Target, the queuosine biosynthesis protein QueD: MKLGLTTEFDAAHSLPGYQGKCACMHGHTYQVEMVVEGEVGEDGFVIDFYQLKKIIGATLQELDHSCLNDTLPNPTAESIALWIAERLKKEMETTSIKLYSLKLWEGKNKWVLID

Starting nanobody: EVQLVESGGGLVQPGGSLRLSCAASGRAISEFVMAWYRQAPGKGRELVAGILKSGTTNYADSVKGRFTISRDNAKNTLYLQMNSLRPEDTAVYYCVAGSAIFSKDRPQIGMFNAYWGQGTLVTVSS

The two are predicted to dock like this:
Amino acid sequence: MKLGLTTEFDAAHSLPGYQGKCACMHGHTYQVEMVVEGEVGEDGFVIDFYQLKKIIGATLQELDHSCLNDTLPNPTAESIALWIAERLKKEMETTSIKLYSLKLWEGKNKWVLID
Amino acid sequence: EVQLVESGGGLVQPGGSLRLSCAASGRAISEFVMAWYRQAPGKGRELVAGILKSGTTNYADSVKGRFTISRDNAKNTLYLQMNSLRPEDTAVYYCVAGSAIFSKDRPQIGMFNAYWGQGTLVTVSS
Repeated sequence: MKLGLTTEFDAAHSLPGYQGKCACMHGHTYQVEMVVEGEVGEDGFVIDFYQLKKIIGATLQELDHSCLNDTLPNPTAESIALWIAERLKKEMETTSIKLYSLKLWEGKNKWVLID
Repeated sequence: EVQLVESGGGLVQPGGSLRLSCAASGRAISEFVMAWYRQAPGKGRELVAGILKSGTTNYADSVKGRFTISRDNAKNTLYLQMNSLRPEDTAVYYCVAGSAIFSKDRPQIGMFNAYWGQGTLVTVSS
């Protein structure tokens, strides 16, 4: 059975020549659509949505309201999506679920899909 | 672990057709994005066609309208039907199983965490 969750985070990346703690000048709202797959347990759940929200929240906390250049050498939408997917897969290793797909939106019209 | 074995390659005249098969074992092909890559002599490997877990297909521009990717989950087999073959289609063709990344602006899939078959040679010549 598949479960889907959509959430958002805000982050920025730096422009050349700027100074300071975080020299990010270009911000985006990113929408993350995560689909996971697992078996229905004895309690009637694949996983509790609260628990699923905590898993994605812990991963996105490192990116949210941050300068992405501190985490990623080249913070393209593709590299952000790959980073999120790899962290989610690692977080799920101790769970009964696995990542099925991840879609990252940068604004309204640009998306990356990992399948 | 999944193992992939290609077959169906051979010598064919220009304008002819071939059907490649890729038999998978160890794991179900439904678990993967599946693709065909090819490598011509002296060239790098290039994507020919891919098929997502959803069944959505993706083709290199050079083969659109001539090649068709398909899969049979029950037989655990991937296919490539190649029609209207040209000398420039001469290459070793590889079956690939893995994950894919693609975007609205770059709709051609990029495969990663992938398992590769040994390849099957297709020669298109008079």

The site centers on the QueD strand K110–D115, together with loop residue N109, strand residue Y100 and helical residues E78, L82 and K89. The nanobody's CDR3 loop pairs with the central strand through backbone hydrogen bonds, while CDR1 and CDR2 approach target D115. All structures and binding effects here are computed, not measured. Each variant is compared with the parent sequence, meaning the best design so far.

Problem: What does K104→S in CDR3 do?

Solution: It is predicted to be beneficial, and the variant becomes the parent sequence. Both residues pack against target W111 and pair with its backbone. Serine gives up lysine's hydrogen bond to the target N109 backbone but adds one to that of W111, plausibly securing the strand pairing with a less flexible side chain.

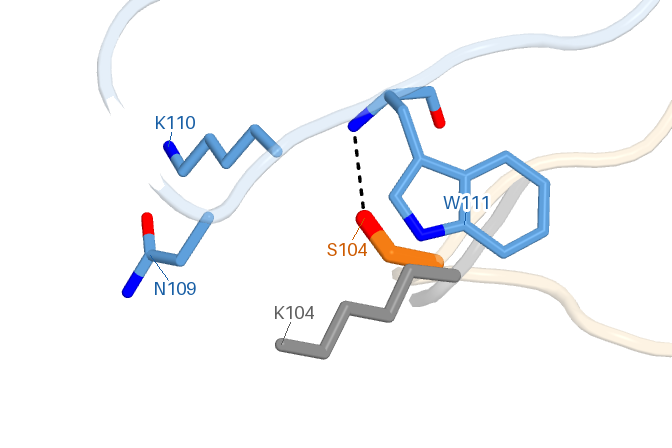
K104→S beside target N109, K110 and W111, with the old side chain gray, the new one orange and target residues blue. Each close-up shows one of several predicted models, with close polar atoms joined by dashes; the text goes by what most predictions agree on, which may be fewer bonds.

Problem: How does S99→Y + F102→Y in CDR3 fare?

Solution: The calculation strongly disfavors it. In the parent, S99 only grazes target K89 and D115, whereas F102 lies against target W111 and L113. The variant cannot be placed reliably, so either added bulk at 99 or the new hydroxyl at 102 could be responsible.

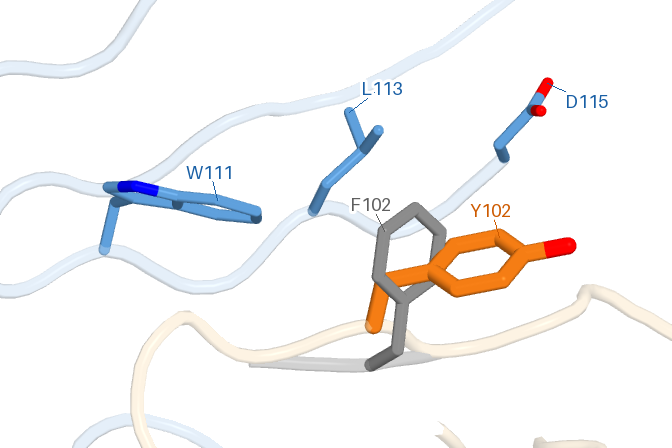
F102→Y with target W111, L113 and D115.

Problem: What about F102→Y + S103→T?

Solution: This is predicted to be strongly deleterious. F102 and S103 normally cover target W111, V112 and L113, but no dependable binding mode emerges here. This stretch may have little room for an extra hydroxyl and methyl group together.

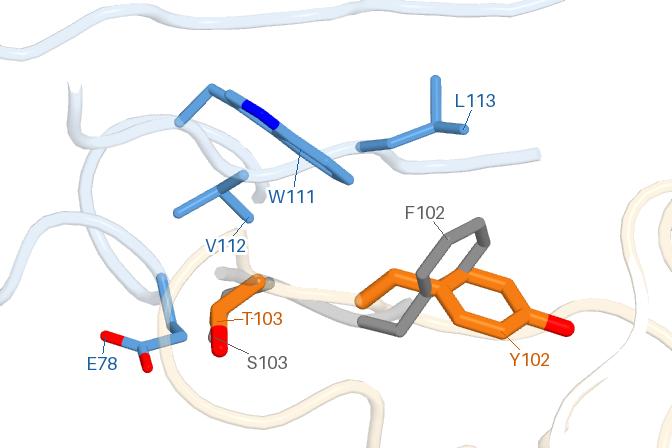
F102→Y + S103→T with target E78, W111, V112 and L113.

Problem: What follows from I101→H + S104→Y?

Solution: The pair is heavily disfavored by the calculation, and its placement is uncertain. I101 nestles among target E78, L82, V112 and I114, a largely nonpolar patch that probably suits polar histidine poorly. Tyrosine also replaces the short hydrogen-bonding serine, so the effects cannot be separated.

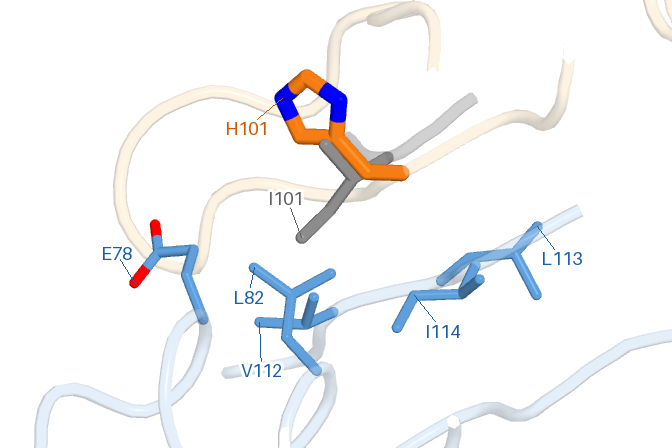
I101→H laid onto the parent's pose, with target E78, L82, V112, L113 and I114.

Problem: How does K53→I in CDR2 compare?

Solution: It is predicted to be highly deleterious. K53 packs against target Y100 and D115, hydrogen-bonds to the Y100 backbone, and bonds to D115 through its own backbone. The variant has no reliable pose, suggesting that lysine's reach and charged tip matter.

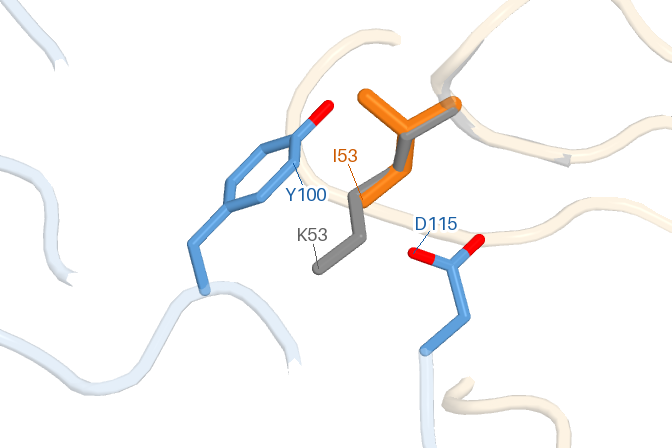
K53→I superimposed on the parent's pose, with target Y100 and D115.

Problem: What is the effect of S104→M?

Solution: The calculation disfavors it. Methionine keeps the packing and backbone pairing with target W111 but lacks serine's additional hydrogen bond, which points to the value of that small hydroxyl-bearing side chain.

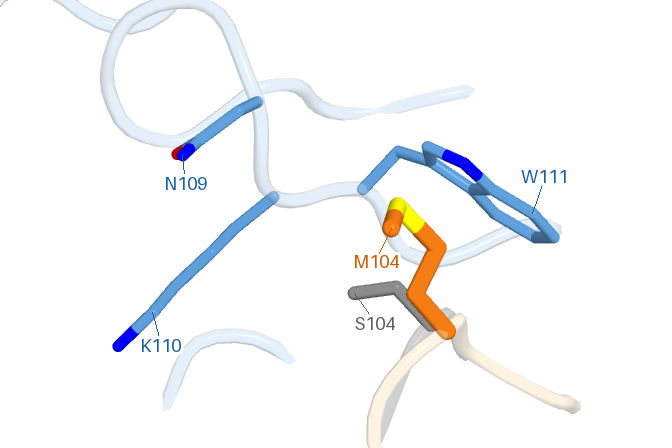
S104→M with target N109, K110 and W111.

Problem: Where does S99→A + S104→K rank?

Solution: It is predicted to be strongly deleterious, and no trustworthy pose results. Restoring lysine removes the hydroxyl that bonds to target W111. Alanine may add to the damage, although the marginal contacts of S99 do not explain how.

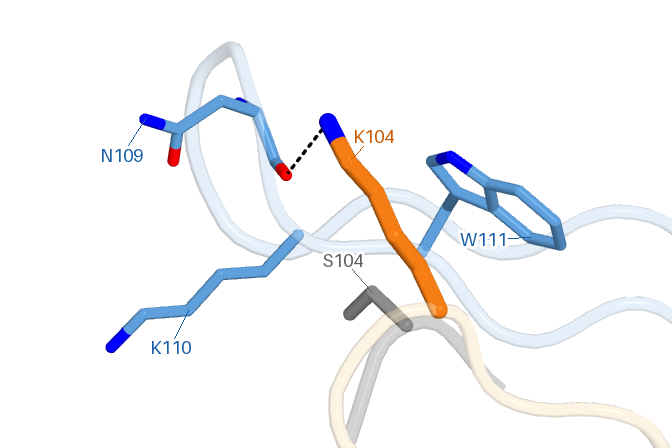
S104→K with target N109, K110 and W111.

Problem: What happens with A100→M + S103→M in CDR3?

Solution: The variant is sharply disfavored by the calculation. A100 pairs with the backbone of target D115, and S103 rests on target V112. Two long side chains may crowd the paired strands, but the modelled complex is too uncertain to show this.

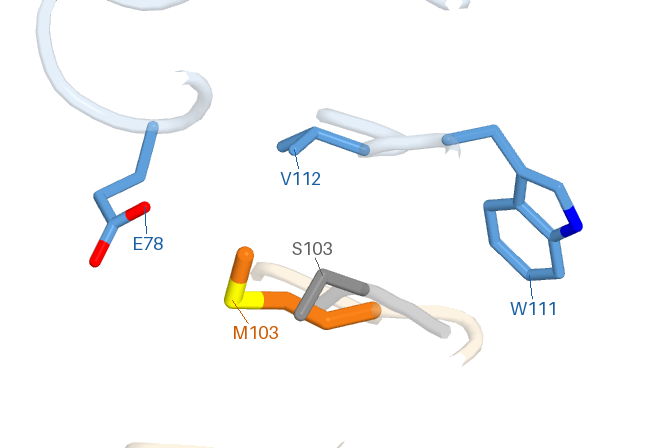
S103→M with target E78, W111 and V112.

Problem: What does R106→N in CDR3 do?

Solution: It is favored by the calculation and is carried forward. R106 forms a salt bridge with target E78 in the starting design, but has no lasting target contact in the current parent, and neither does asparagine. Meanwhile, binder K53 regains a salt bridge to target D115 seen at the start, so the benefit may be indirect.

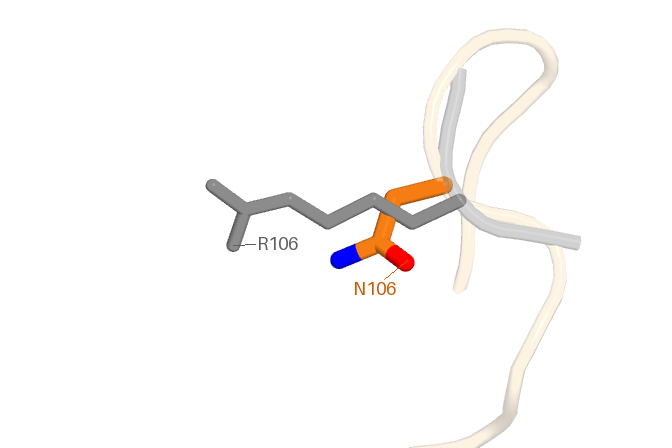
R106→N, with no target residue near enough to draw.

Problem: How does S99→N + G110→R in CDR3 fare?

Solution: It is predicted to be beneficial, and both substitutions enter the parent sequence. Binder G110 has no stable target contact, whereas arginine forms a salt bridge with target E78. Position 99 merely brushes target D115 before and after. The new charge pair is a plausible explanation, but neither substitution is tested alone.

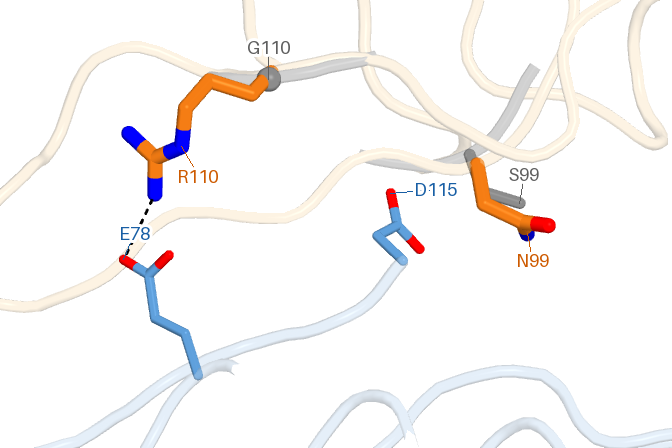
S99→N + G110→R with target E78 and D115.

Problem: What if CDR2 and CDR3 change together, in L52→D + R110→S?

Solution: The calculation strongly disfavors this. Where leucine skims target D115, aspartate brings one negative charge close to another. Serine loses the salt bridge to target E78, and the backbone of binder K53 loses its hydrogen bond to D115. Repulsion and lost attraction probably both contribute.

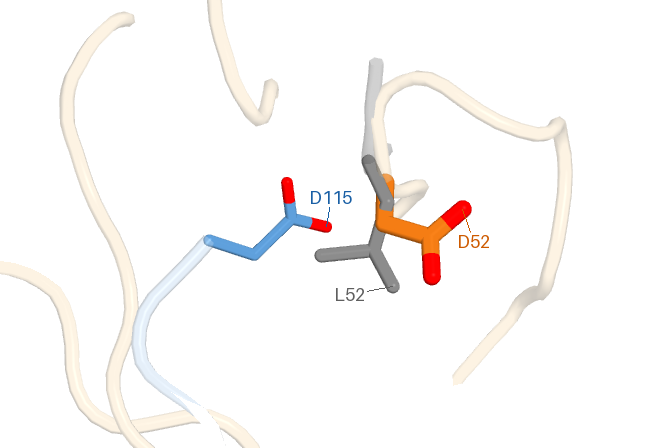
L52→D with target D115.

Problem: What does N99→Y do on its own?

Solution: It is predicted to be deleterious. Asparagine hardly meets target D115, while tyrosine packs against target K89, but the backbone hydrogen bond from binder K53 to D115 disappears. The ring may gain its contact at the cost of disturbing a more useful one.

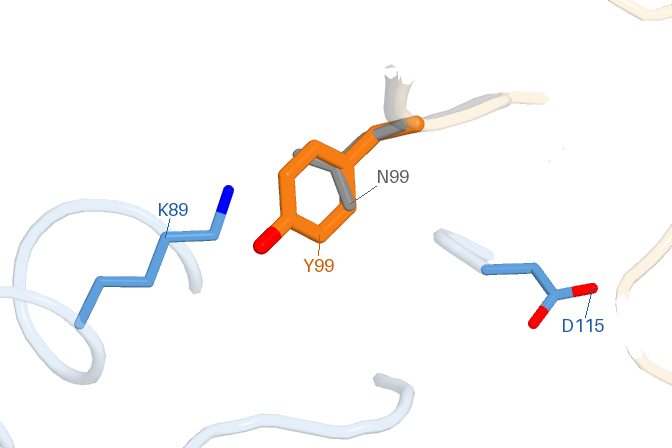
N99→Y with target K89 and D115.

Problem: How does S104→F + R110→I compare?

Solution: It is heavily disfavored by the calculation and yields no convincing pose. These nonpolar side chains cannot reproduce serine's hydrogen bond to target W111 or arginine's salt bridge to target E78, and either loss may matter.

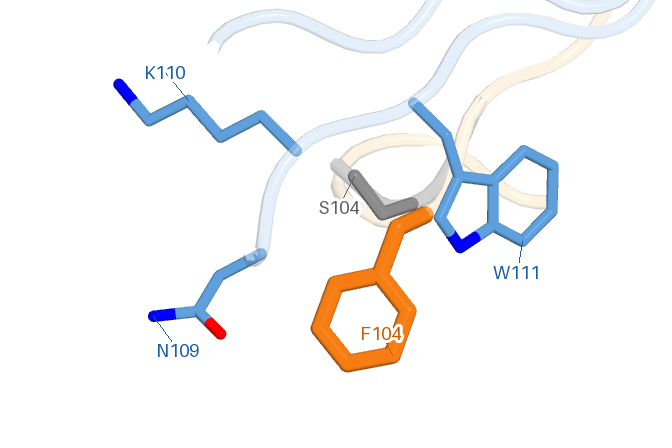
S104→F with target N109, K110 and W111.

Problem: What is the effect of N113→S in CDR3?

Solution: It is predicted to be neutral, and the parent sequence is retained. Asparagine only grazes target K89 and serine makes no consistent contact, as expected of a peripheral position.

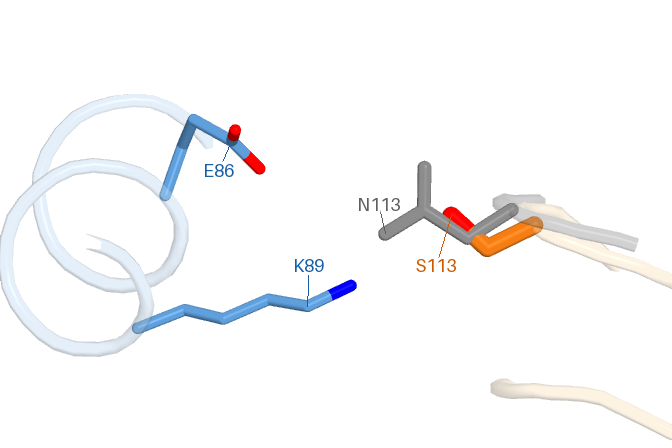
N113→S with target E86 and K89.

Problem: Where does K53→R + S103→T rank?

Solution: The calculation disfavors it. Arginine preserves the contacts with target Y100 and the salt bridge to target D115, but the backbone hydrogen bond to D115 is lost. Threonine still meets target V112, yet only packs against target E78, to which S103 hydrogen-bonds in this parent. Even conservative substitutions appear able to upset polar geometry.

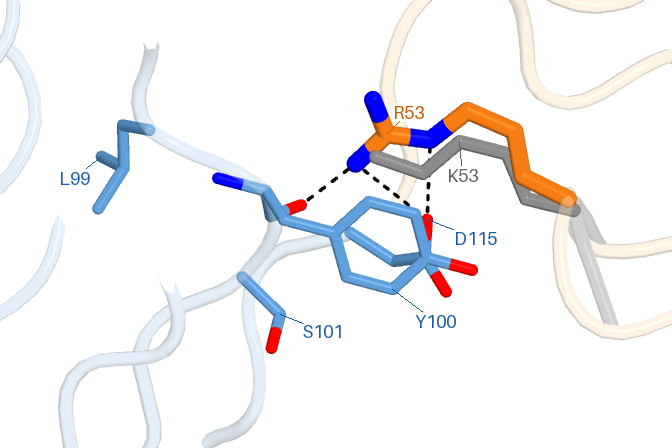
K53→R with target L99, Y100, S101 and D115.

Problem: What follows from F102→K + S103→V?

Solution: The pair is predicted to be deleterious. Lysine retains contact with target W111 and backbone pairing with target L113, but loses phenylalanine's packing against L113. Valine touches target E78 without hydrogen-bonding to it and leaves target V112. Both substitutions may loosen the fit along the strand.

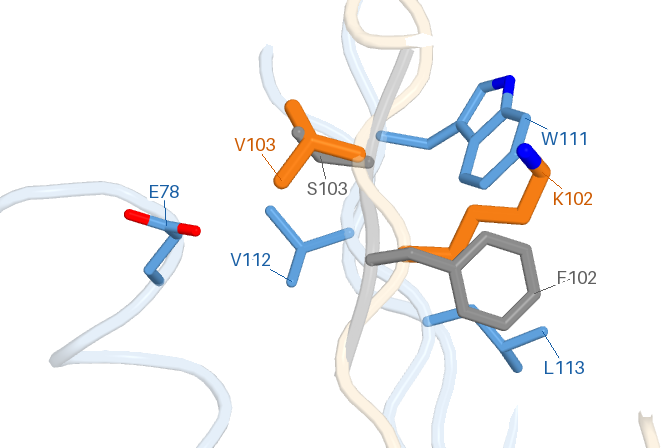
F102→K + S103→V with target E78, W111, V112 and L113.

Problem: What happens with N99→G + F112→V in CDR3?

Solution: It is strongly disfavored by the calculation. F112 spans target L82 and I114, while the smaller valine reaches only L82. Position 99 stays in faint contact with target D115, but binder K53 loses its backbone bond to that residue. Reduced hydrophobic cover and a more flexible loop could both contribute.

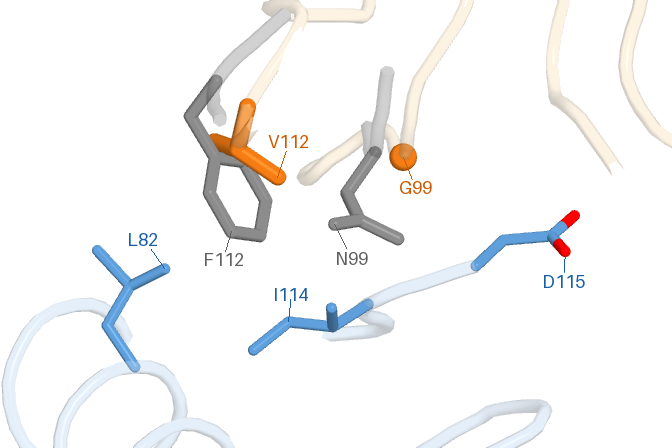
N99→G + F112→V with target L82, I114 and D115.

The best design overall carries S99→N + K104→S + R106→N + G110→R. The calculation favors it greatly over the start, and its interface is predicted with confidence.

Its sequence: EVQLVESGGGLVQPGGSLRLSCAASGRAISEFVMAWYRQAPGKGRELVAGILKSGTTNYADSVKGRFTISRDNAKNTLYLQMNSLRPEDTAVYYCVAGNAIFSSDNPQIRMFNAYWGQGTLVTVSS

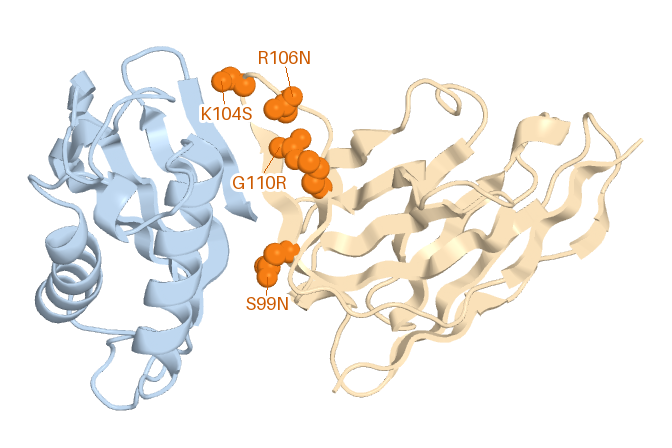
The final complex, with QueD pale blue, the nanobody pale orange and side chains that differ from the start as orange spheres.

Against this target, the predictions favor a CDR3 whose positions 100, 102 and 104 pair with the backbone of target D115, L113 and W111. Hydrophobic side chains surround that pairing: binder I101 and F112 cover target L82 and I114, and binder F102 covers target W111 and L113. Small residues appear to fit best between them, with alanine at 100 and serines at 103 and 104 that hydrogen-bond to target E78 and W111, respectively.

The favored design also meets the site's acidic residues with positive charge, binder R110 facing target E78 and binder K53 facing target D115, against which binder V33 also packs. Asparagine is preferred to arginine at binder position 106, though it makes no steady contact. The calculations argue against bulky residues at binder positions 99 and 104, and against losing K53 or its backbone bond to target D115. Less certainly, since the evidence comes from paired substitutions, they also discourage a negative charge near target D115, larger side chains at binder positions 100 and 103, and smaller or more polar residues in the hydrophobic contacts.